# Mutations in a minibinder against UPF0342 protein CJ205_06735

The target was UPF0342 protein CJ205_06735, from Aerococcaceae.

Target sequence: MSNNIYDTANQLERDLRESELFASLKDAFEGIQNNEEASELFEEFKEASQKYQMYQMMGQQPSEEEQKELQELSERVTENEHIKALMDAEQQLNQLIQDINNIITKPLLEVYQPEQEEK

Starting binder sequence: SPRFARFQLRVLGGLGPGSDNAFFFVTSTARFNGFTVEEAAEMLVDAAKEEEEDGEEDEDAMSKEELKEFLRRLQRSGYLSEDAARRLIRELD

The predicted pose of the binder on its target:
């Protein structure tokens, strides 16, 4: 049966969606959404991050006080058990994606390898 | 911009380059602002190089050596490819 590379890529997407690591990521996001403290901290950090980039686009520098407030917020956010679960799930999933990327790019690297053998 | 990444270097310096806070700060800030983690890492590297060129040392900011360690941790945690991390670390040398 002829294999279309895009059919294979779509099958990989389906397998990823069914994976335990992807389920863990979804569970972690749901855990944040179902916990008021976690969801408020996550949203507060998102808003601060976006405000902060807005300052830079306008040529403004956040104050030293705003810097310390963001540092304190970041510490509270990452000490939250639901956000820690998200971080753990993301790191494991990122490792899987990196492993997949290494597999699929291997033929390209072999084309550009330094001379090892000439035939 | 260099100014955006300089503020990030100061925040990261306060959080500690080896902390989970630093990973969350970088990855979430990139996500919420439409950057890849690699793009965010490039901006941090550029800012660190500009601080050295200006001759201004900010003791609150993540140092170049701390940033190299941070980039290696990002790579080991799957946020950066091995090639990207090596390239960026070489730029700090």
């Amino acid at each position: 049966m002829s294999n279309n590379i895009y059919d294979t890529a779509n099958q990989l997407e389906r397998d990823l969606r069914e994976s335990e690591l992807f389920a863990s990521l979804k569970d972690a996001f749901e855990g944040i959404q179902n916990n008021e403290e976690a969801s408020e901290l996550f949203e507060e950090f998102k808003e601060a991050s976006q405000k902060y980039q807005m300052y830079q686009m306008m040529g403004q520098q956040p104050s030293e006080e705003e810097q310390k407030e963001l540092q304190e917020l970041s510490e509270r956010v990452t000490e939250n058990e639901h956000i820690k679960a998200l971080m753990d799930a993301e790191q494991q999933l990122n490792q899987l994606i990196q492993d997949i990327n290494n597999i699929i790019t291997k033929p390209l690297l072999e084309v550009y390898q330094p001379e090892q053998e000439e035939k | 911009s260099p100014r955006f990444a300089r503020f990030q270097l100061r925040v990261l310096g306060g959080l500690g380059p080896g902390s989970d806070n630093a990973f969350f700060f970088v990855t979430s800030t990139a996500r919420f602002n439409g950057f890849t983690v690699e793009e965010a890492a490039e901006m941090l590297v550029d800012a660190a190089k500009e601080e050295e060129e200006d001759g201004e040392e900010d003791e609150d900011a993540m140092s170049k050596e701390e940033l190299k360690e941070f980039l290696r941790r990002l790579q080991r945690s799957g946020y950066l490819s091995e090639d990207a991390a090596r390239r960026l670390i070489r730029e700090l040398d």

All structures, and every judgement that a mutation helped, harmed or preserved binding, were computed rather than measured.

## Helices 1 and 2 and the C-terminal edge

The first variant carried Ser81Thr, at a binder loop position where serine only grazed the target's Gln98. Predicted binding was essentially unchanged, and the starting design remained the current lead. Threonine made the same marginal contact, while the binder's Thr29 picked up packing against the target's Phe45. An extra methyl group probably mattered little at this edge of the interface.

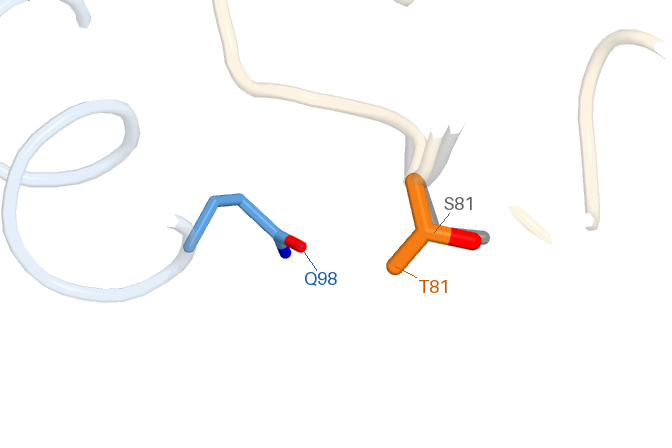
Ser81Thr beside the target's Gln98, with the old side chain in gray, the new one in orange and the target residue in blue. The close-ups each come from a single predicted structure, whose polar contacts are dashed; the text goes by what most predictions agree on, which may be fewer bonds.

Phe32Tyr added a hydroxyl to a ring on binder helix 2 that lay against the target's Phe42, Phe45 and Lys46, with a backbone hydrogen bond to Gln50. The result was a predicted loss, and the mutation was dropped. The variant could not be placed reliably on the target, so its contacts were unknown. A plausible explanation was that this largely nonpolar patch offered the hydroxyl no good partner.

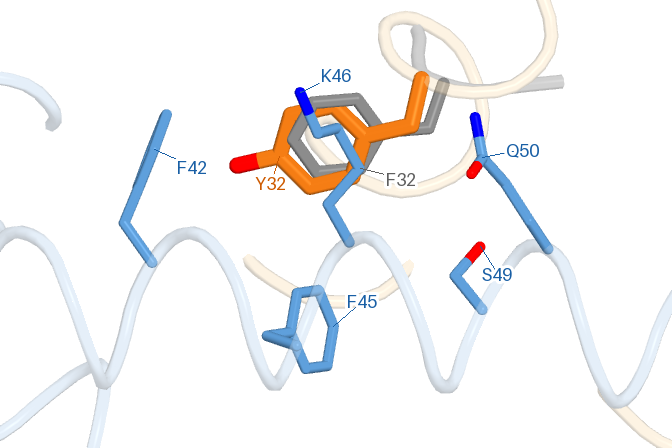
Phe32Tyr with the target's Phe42, Phe45, Lys46, Ser49 and Gln50.

On the same helix, Phe25Ile replaced a ring that rested on the target's Phe45 and Leu70. By the model, this variant was far less likely to bind, and Phe25 stayed. No dependable bound arrangement emerged. Hydrophobicity alone was apparently insufficient, perhaps because the shorter, branched isoleucine could not span both target residues as a flat ring could.

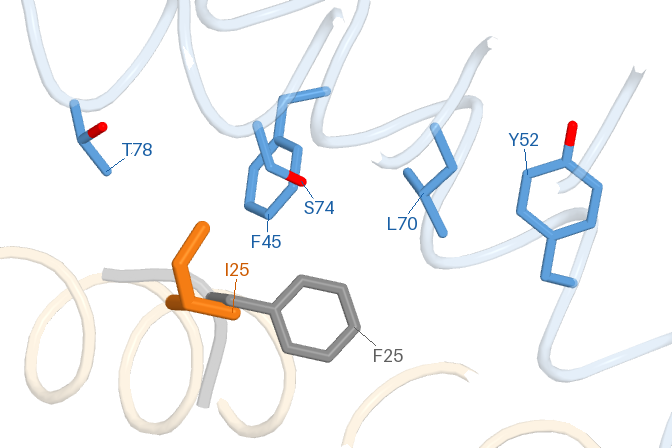
Phe25Ile among the target's Phe45, Tyr52, Leu70, Ser74 and Thr78.

Arg10Pro altered binder helix 1, where arginine packed against and hydrogen-bonded to the target's Gln67 and made a backbone hydrogen bond to Gln71. A large predicted loss ruled the mutation out. The binding geometry was uncertain, but proline lacks the amide hydrogen that a helix needs, so it probably distorted helix 1 as well as removing the arginine's contacts.

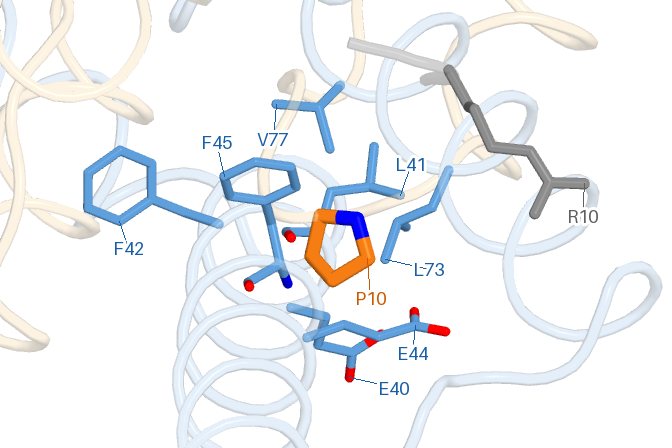
Arg10Pro, with the variant superimposed on the earlier design's pose and target residues including Leu41, Phe42, Phe45, Leu73 and Val77 drawn.

Back on helix 2, Asn33Tyr enlarged a residue that hydrogen-bonded to the target's Ser49 and leaned on Gln53. The model rated the variant much less likely to bind, and it was set aside. It yielded no trustworthy structure of the complex. A compact amide can bond across a narrow gap, and the bulky ring may have both removed that bond and crowded the target helix.

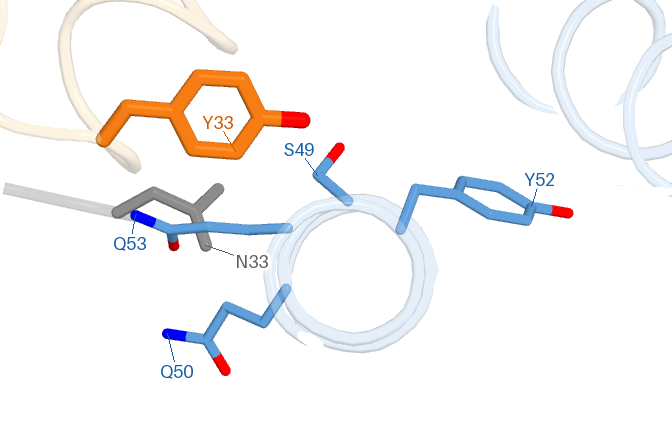
Asn33Tyr facing the target's Ser49, Gln50, Tyr52 and Gln53.

Gln75Tyr placed the same aromatic side chain on binder helix 4, where glutamine had only brushed the target's Gln98. There was no appreciable predicted gain or loss, so the current lead was kept. Tyrosine came no closer to engaging Gln98, which suggested that this peripheral position had room for a ring but little to offer it.

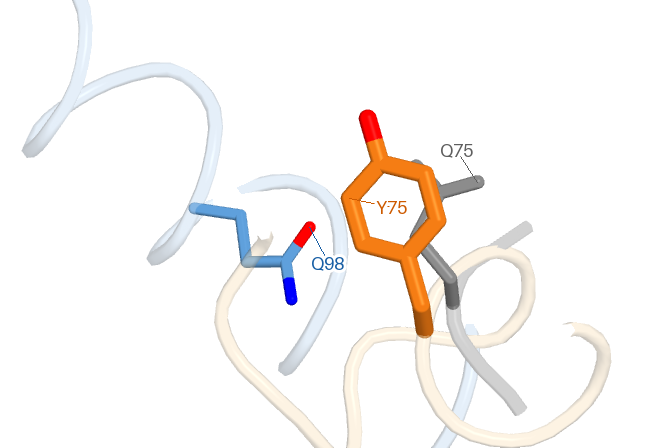
The binder's Gln75Tyr mutation near the target's Gln98.

## Helix 1, the N-terminal loop and the aromatic patch

Phe7Ala removed a helix 1 ring that nestled among the target's Tyr52, Pro62, Gln67 and Leu70. It brought a predicted loss and was not carried forward. Alanine still reached Pro62 and Gln67, but not Tyr52 or Leu70, and the backbone hydrogen bonds linking binder Phe4 to target Gln56 and binder Phe32 to target Gln50 disappeared. The binder's Arg10 gained packing and a salt bridge with target Glu64, and its Val11 met target Gln67. These additions apparently could not replace the nonpolar surface that the ring had buried.

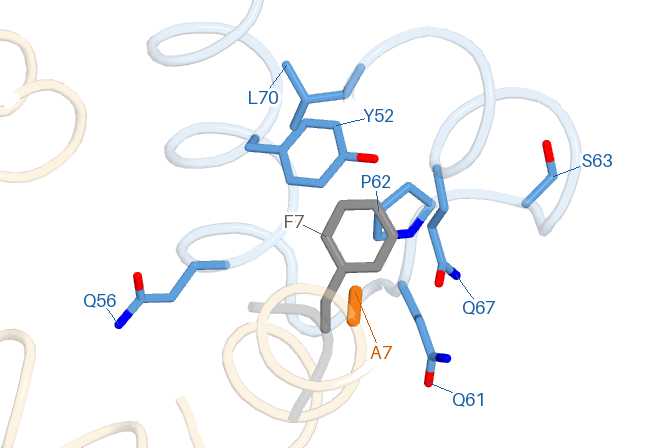
Phe7Ala with surrounding target residues, including Tyr52, Pro62, Gln67 and Leu70.

Arg10Ile put a branched hydrocarbon in place of the arginine that contacted the target's Gln67 and Gln71. This variant was less likely to bind, by the model, and arginine was retained. Isoleucine preserved the backbone hydrogen bond to Gln71 but lost both the packing and the hydrogen bond with Gln67; elsewhere, binder Thr29 settled against target Phe45. A short nonpolar side chain seemed poorly matched to this glutamine-rich surface.

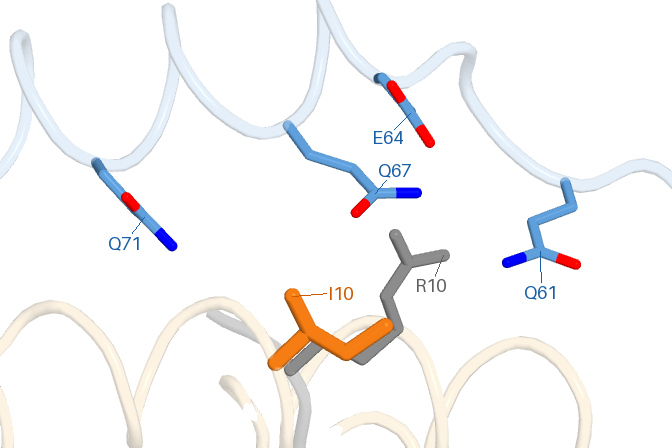
Arg10Ile with the target's Gln61, Glu64, Gln67 and Gln71.

Arg10Lys exchanged the same arginine, with its links to target Gln67 and Gln71, for another long, positively charged residue. The prediction held roughly level, leaving the current lead in place. Lysine's only steady contact was a backbone hydrogen bond to Gln67. Binder Gly78 gained a backbone hydrogen bond to target Gln95, while binder Asp20 lost its contact with target Met87. Taken with proline and isoleucine, this suggested that a long, polar, helix-compatible residue mattered more than arginine's exact contacts.

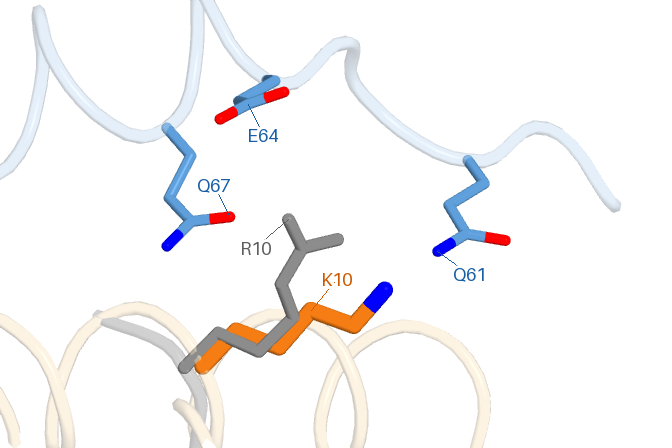
Arg10Lys with the target's Gln61, Glu64 and Gln67.

Phe32His introduced a smaller, more polar ring where phenylalanine covered the target's Phe42, Phe45 and Lys46. The predicted loss was large, and the variant was discarded. As with tyrosine, the model did not settle on a credible complex. Both results implied that aromatic character was not enough, and that the two target phenylalanines favored a nonpolar partner.

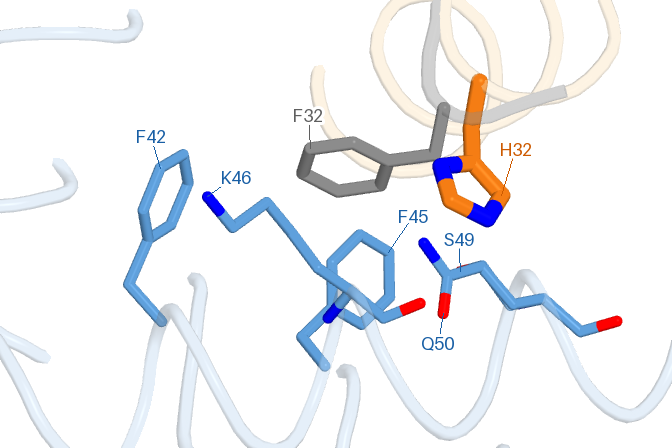
Phe32His with the target's Phe42, Phe45, Lys46, Ser49 and Gln50.

Gln8Val changed a helix 1 residue that had no persistent contact with the target. The model judged the variant less likely to bind, so Gln8 stayed. Its placement on the target was unreliable, and contacts did not explain the result. One possibility was that valine, which branches close to the backbone and favors helices less than glutamine, unsettled the segment presenting the binder's Phe7 and Arg10.

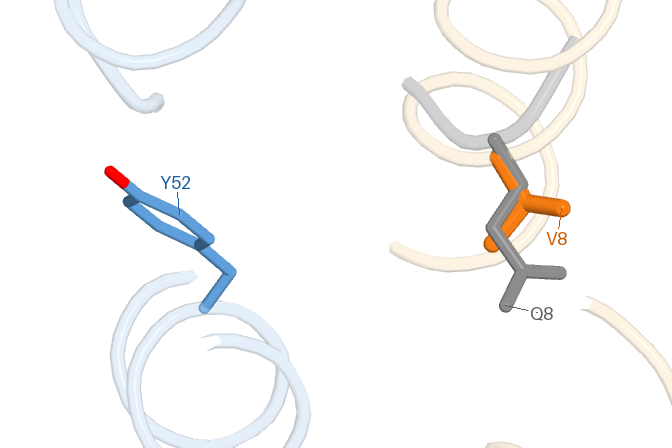
Gln8Val shown with the target's Tyr52.

Pro2Asn lay in the binder's N-terminal loop, where proline made no lasting contact with the target. It produced a predicted gain, and the variant became the current lead. Asparagine only skimmed the target's Gln56, too little to account for the change. Removing proline's backbone constraint may instead have let the start of helix 1 sit more comfortably.

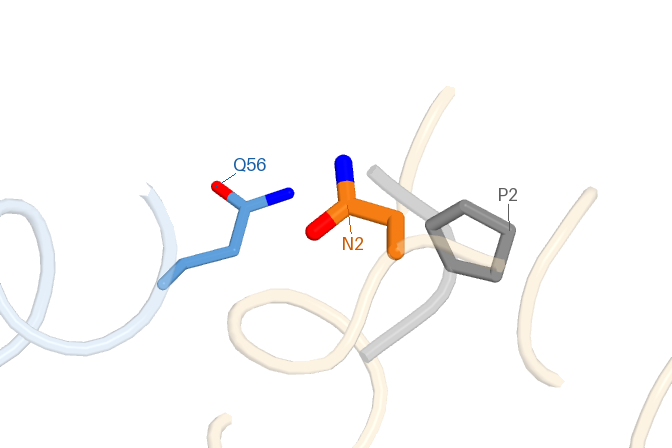
Pro2Asn near the target's Gln56.

With Asn2 in place, Phe32Ile substituted an aliphatic side chain for the ring that met the target's Phe42, Phe45 and Lys46. A predicted loss followed, and phenylalanine was kept. Isoleucine touched Phe45, Lys46, Ser49 and Gln50, but missed Phe42 and lacked the backbone hydrogen bond to Gln50. Binder Thr29 shifted from target Ser49 to Phe45, binder Asn33 traded packing on target Gln50 for a hydrogen bond to Ser49, and binder Tyr79 lost its hydrogen bond to target Glu90. Position 32 thus appeared to need both the reach and the nonpolar character of phenylalanine.

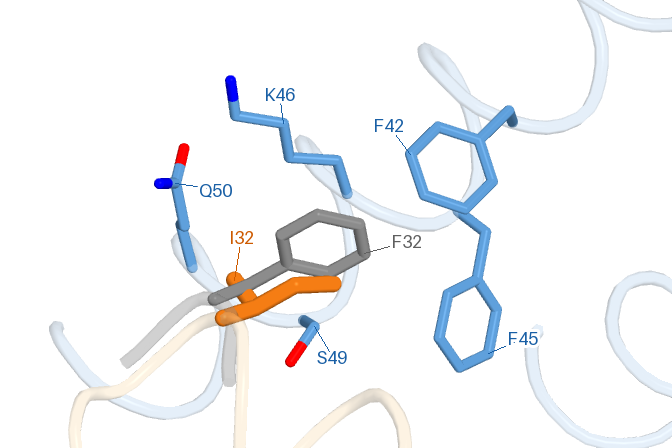
Phe32Ile with the target's Phe42, Phe45, Lys46, Ser49 and Gln50.

## The outer loops and the start of helix 2

Leu80Tyr changed a binder loop residue in only glancing contact with the target's Gln98. By the model, the variant was less likely to bind, and it was not adopted. Tyrosine remained just as marginal to Gln98, while the neighboring binder residue Tyr79 lost its hydrogen bond to target Glu90. The larger side chain may have shifted the loop enough to misalign that bond.

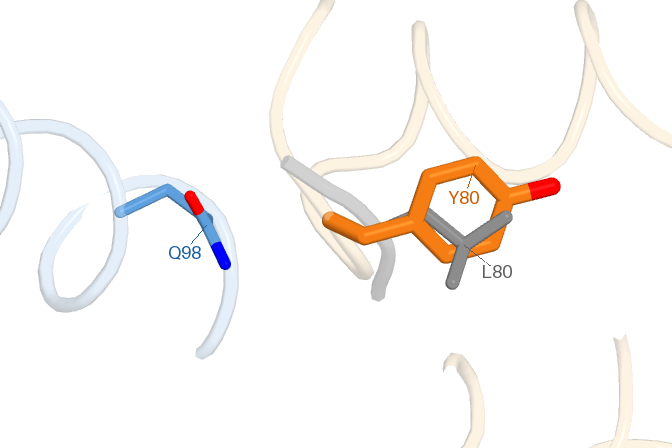
Leu80Tyr near the target's Gln98.

Phe23Leu trimmed a helix 2 side chain that lay against the target's Met87 and Gln91. The model found this variant more likely to bind, and it became the current lead, carrying Asn2 and Leu23. Leucine kept the Met87 contact and gave up Gln91, so added contacts did not explain the gain. Leucine suits helices well and may have fitted the flexible methionine with less crowding.

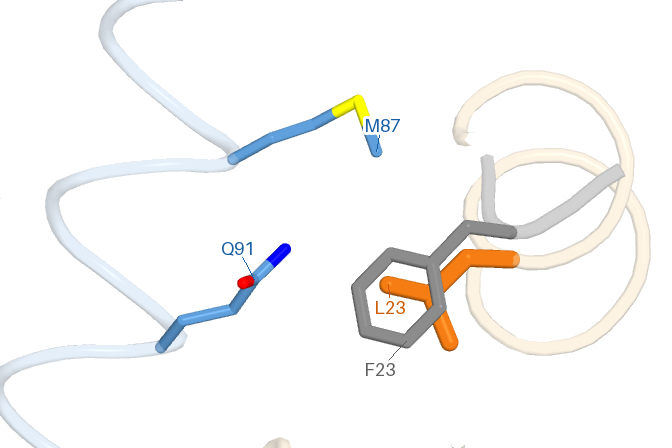
Phe23Leu with the target's Met87 and Gln91.

Tyr79Phe removed the hydroxyl from a binder loop residue that hydrogen-bonded to the target's Glu90 and rested on Gln91 and Asn94. The outcome was a predicted loss, so tyrosine stayed. Phenylalanine packed against all three residues but could not form the hydrogen bond, and binder Leu15 lost contact with target Ser74. The hydroxyl's bond to the carboxylate was probably valuable, consistent with its absence in the Phe32Ile and Leu80Tyr variants.

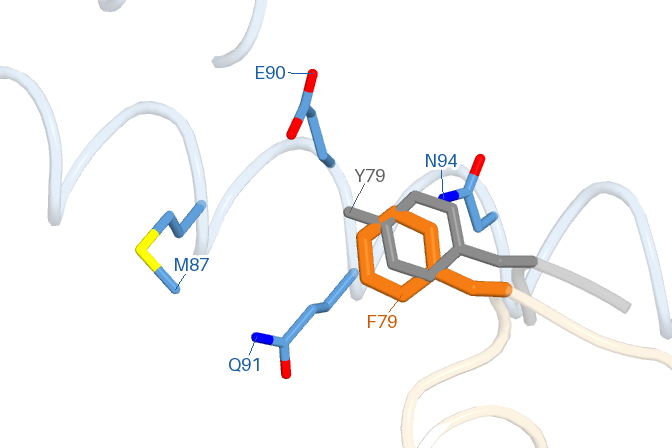
Tyr79Phe with the target's Met87, Glu90, Gln91 and Asn94.

Phe24Asp put a short acidic residue on helix 2, where the ring sat among the target's Phe42, Phe45, Val77, Thr78, Ile83 and Met87. The variant was far less likely to bind in the model and was rejected. No convincing bound structure was obtained. Aspartate would presumably leave this hydrophobic pocket unfilled, and burying its charge there would mean shedding water with little compensation.

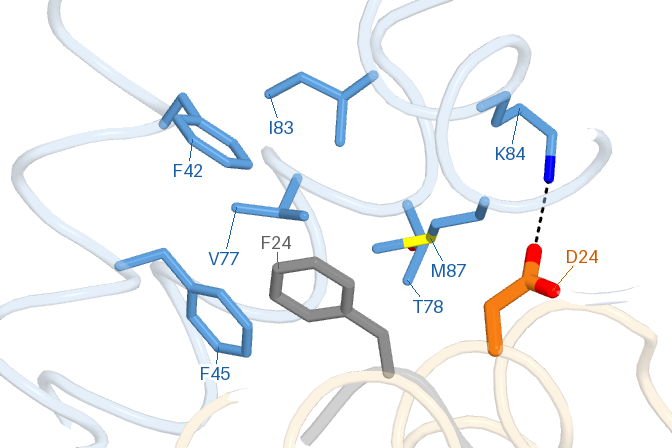
Phe24Asp among target residues including Phe42, Phe45, Val77, Thr78, Ile83 and Met87.

Asn21Ala shortened a helix 2 residue that touched the target's Glu75 and hydrogen-bonded to Thr78. A predicted gain made this variant the current lead, with Ala21 joining Asn2 and Leu23. Alanine gave up the hydrogen bond and packed against Ser74 and Glu75, while binder Leu15 gained contact with target Glu75 and binder Asp20 with target Thr78. The small, helix-favoring residue likely allowed a closer fit that outweighed the lost bond.

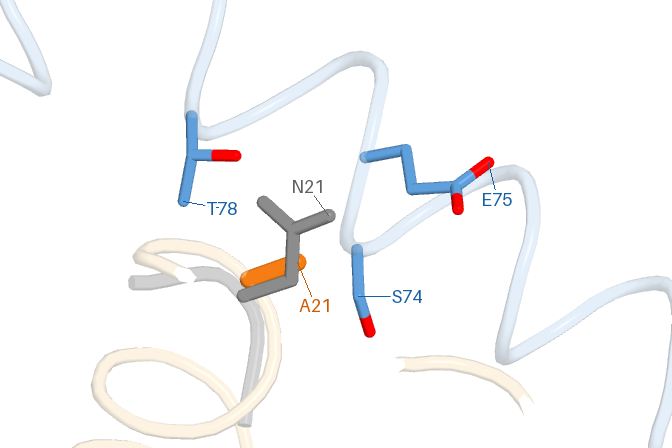
Asn21Ala with the target's Ser74, Glu75 and Thr78.

Asn2Ile returned to the N-terminal loop, where asparagine lightly touched the target's Gln56. Predicted binding stayed about the same, and the current lead kept Asn2. Isoleucine made no sustained contact with the target. That two such different residues performed alike suggested that the earlier gain here came from removing proline.

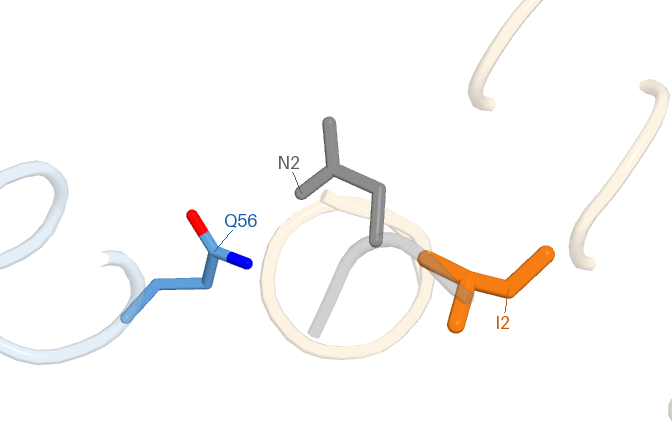
Asn2Ile near the target's Gln56.

## The interface as a whole

The best design overall combined Pro2Asn, Asn21Ala and Phe23Leu. By the model, it was far more likely to bind than the starting design, and its interface was predicted with confidence.

Final binder sequence: SNRFARFQLRVLGGLGPGSDAALFFVTSTARFNGFTVEEAAEMLVDAAKEEEEDGEEDEDAMSKEELKEFLRRLQRSGYLSEDAARRLIRELD

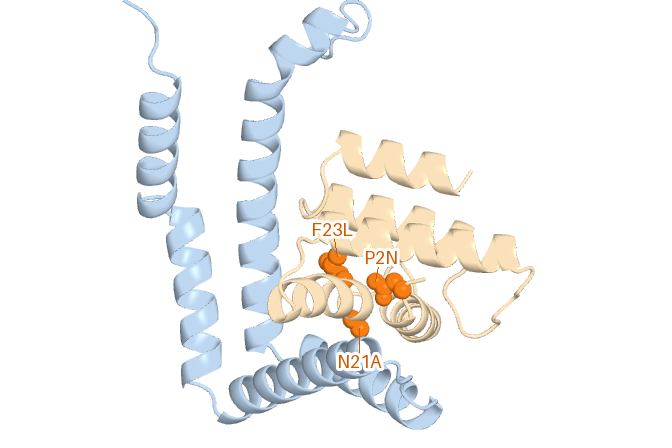
The whole final complex, with the target in pale blue, the binder in pale orange and the side chains that differ from the start as orange spheres.

The predictions favored a binder built around nonpolar rings. On binder helix 2, Phe24 filled the pocket bounded by the target's Phe42, Phe45, Val77, Thr78, Ile83 and Met87. Binder Phe25 bridged target Phe45 and Leu70, and binder Phe32 covered target Phe42, Phe45 and Lys46. From helix 1, Phe7 extended this packing to the target's Tyr52 and Leu70. Every replacement tried at these positions, whether smaller, branched or more polar, gave a predicted loss.

Around that core, the model preferred polar residues matched to their partners: a compact asparagine at binder position 33 for target Ser49, a tyrosine at 79 for target Glu90, and a long arginine or lysine at 10 beside target Gln67. It also favored the smaller alanine at 21 and leucine at 23, and a residue other than proline at 2. Binder positions 75 and 81 were indifferent to the mutations tried.

The changes to avoid, on these predictions, were charge or polarity in the aromatic core, a bulky tyrosine at binder position 33 or 80, removal of the Tyr79 hydroxyl, and residues liable to disturb helix 1 or weaken its polar contacts, such as valine at 8 and proline or isoleucine at 10.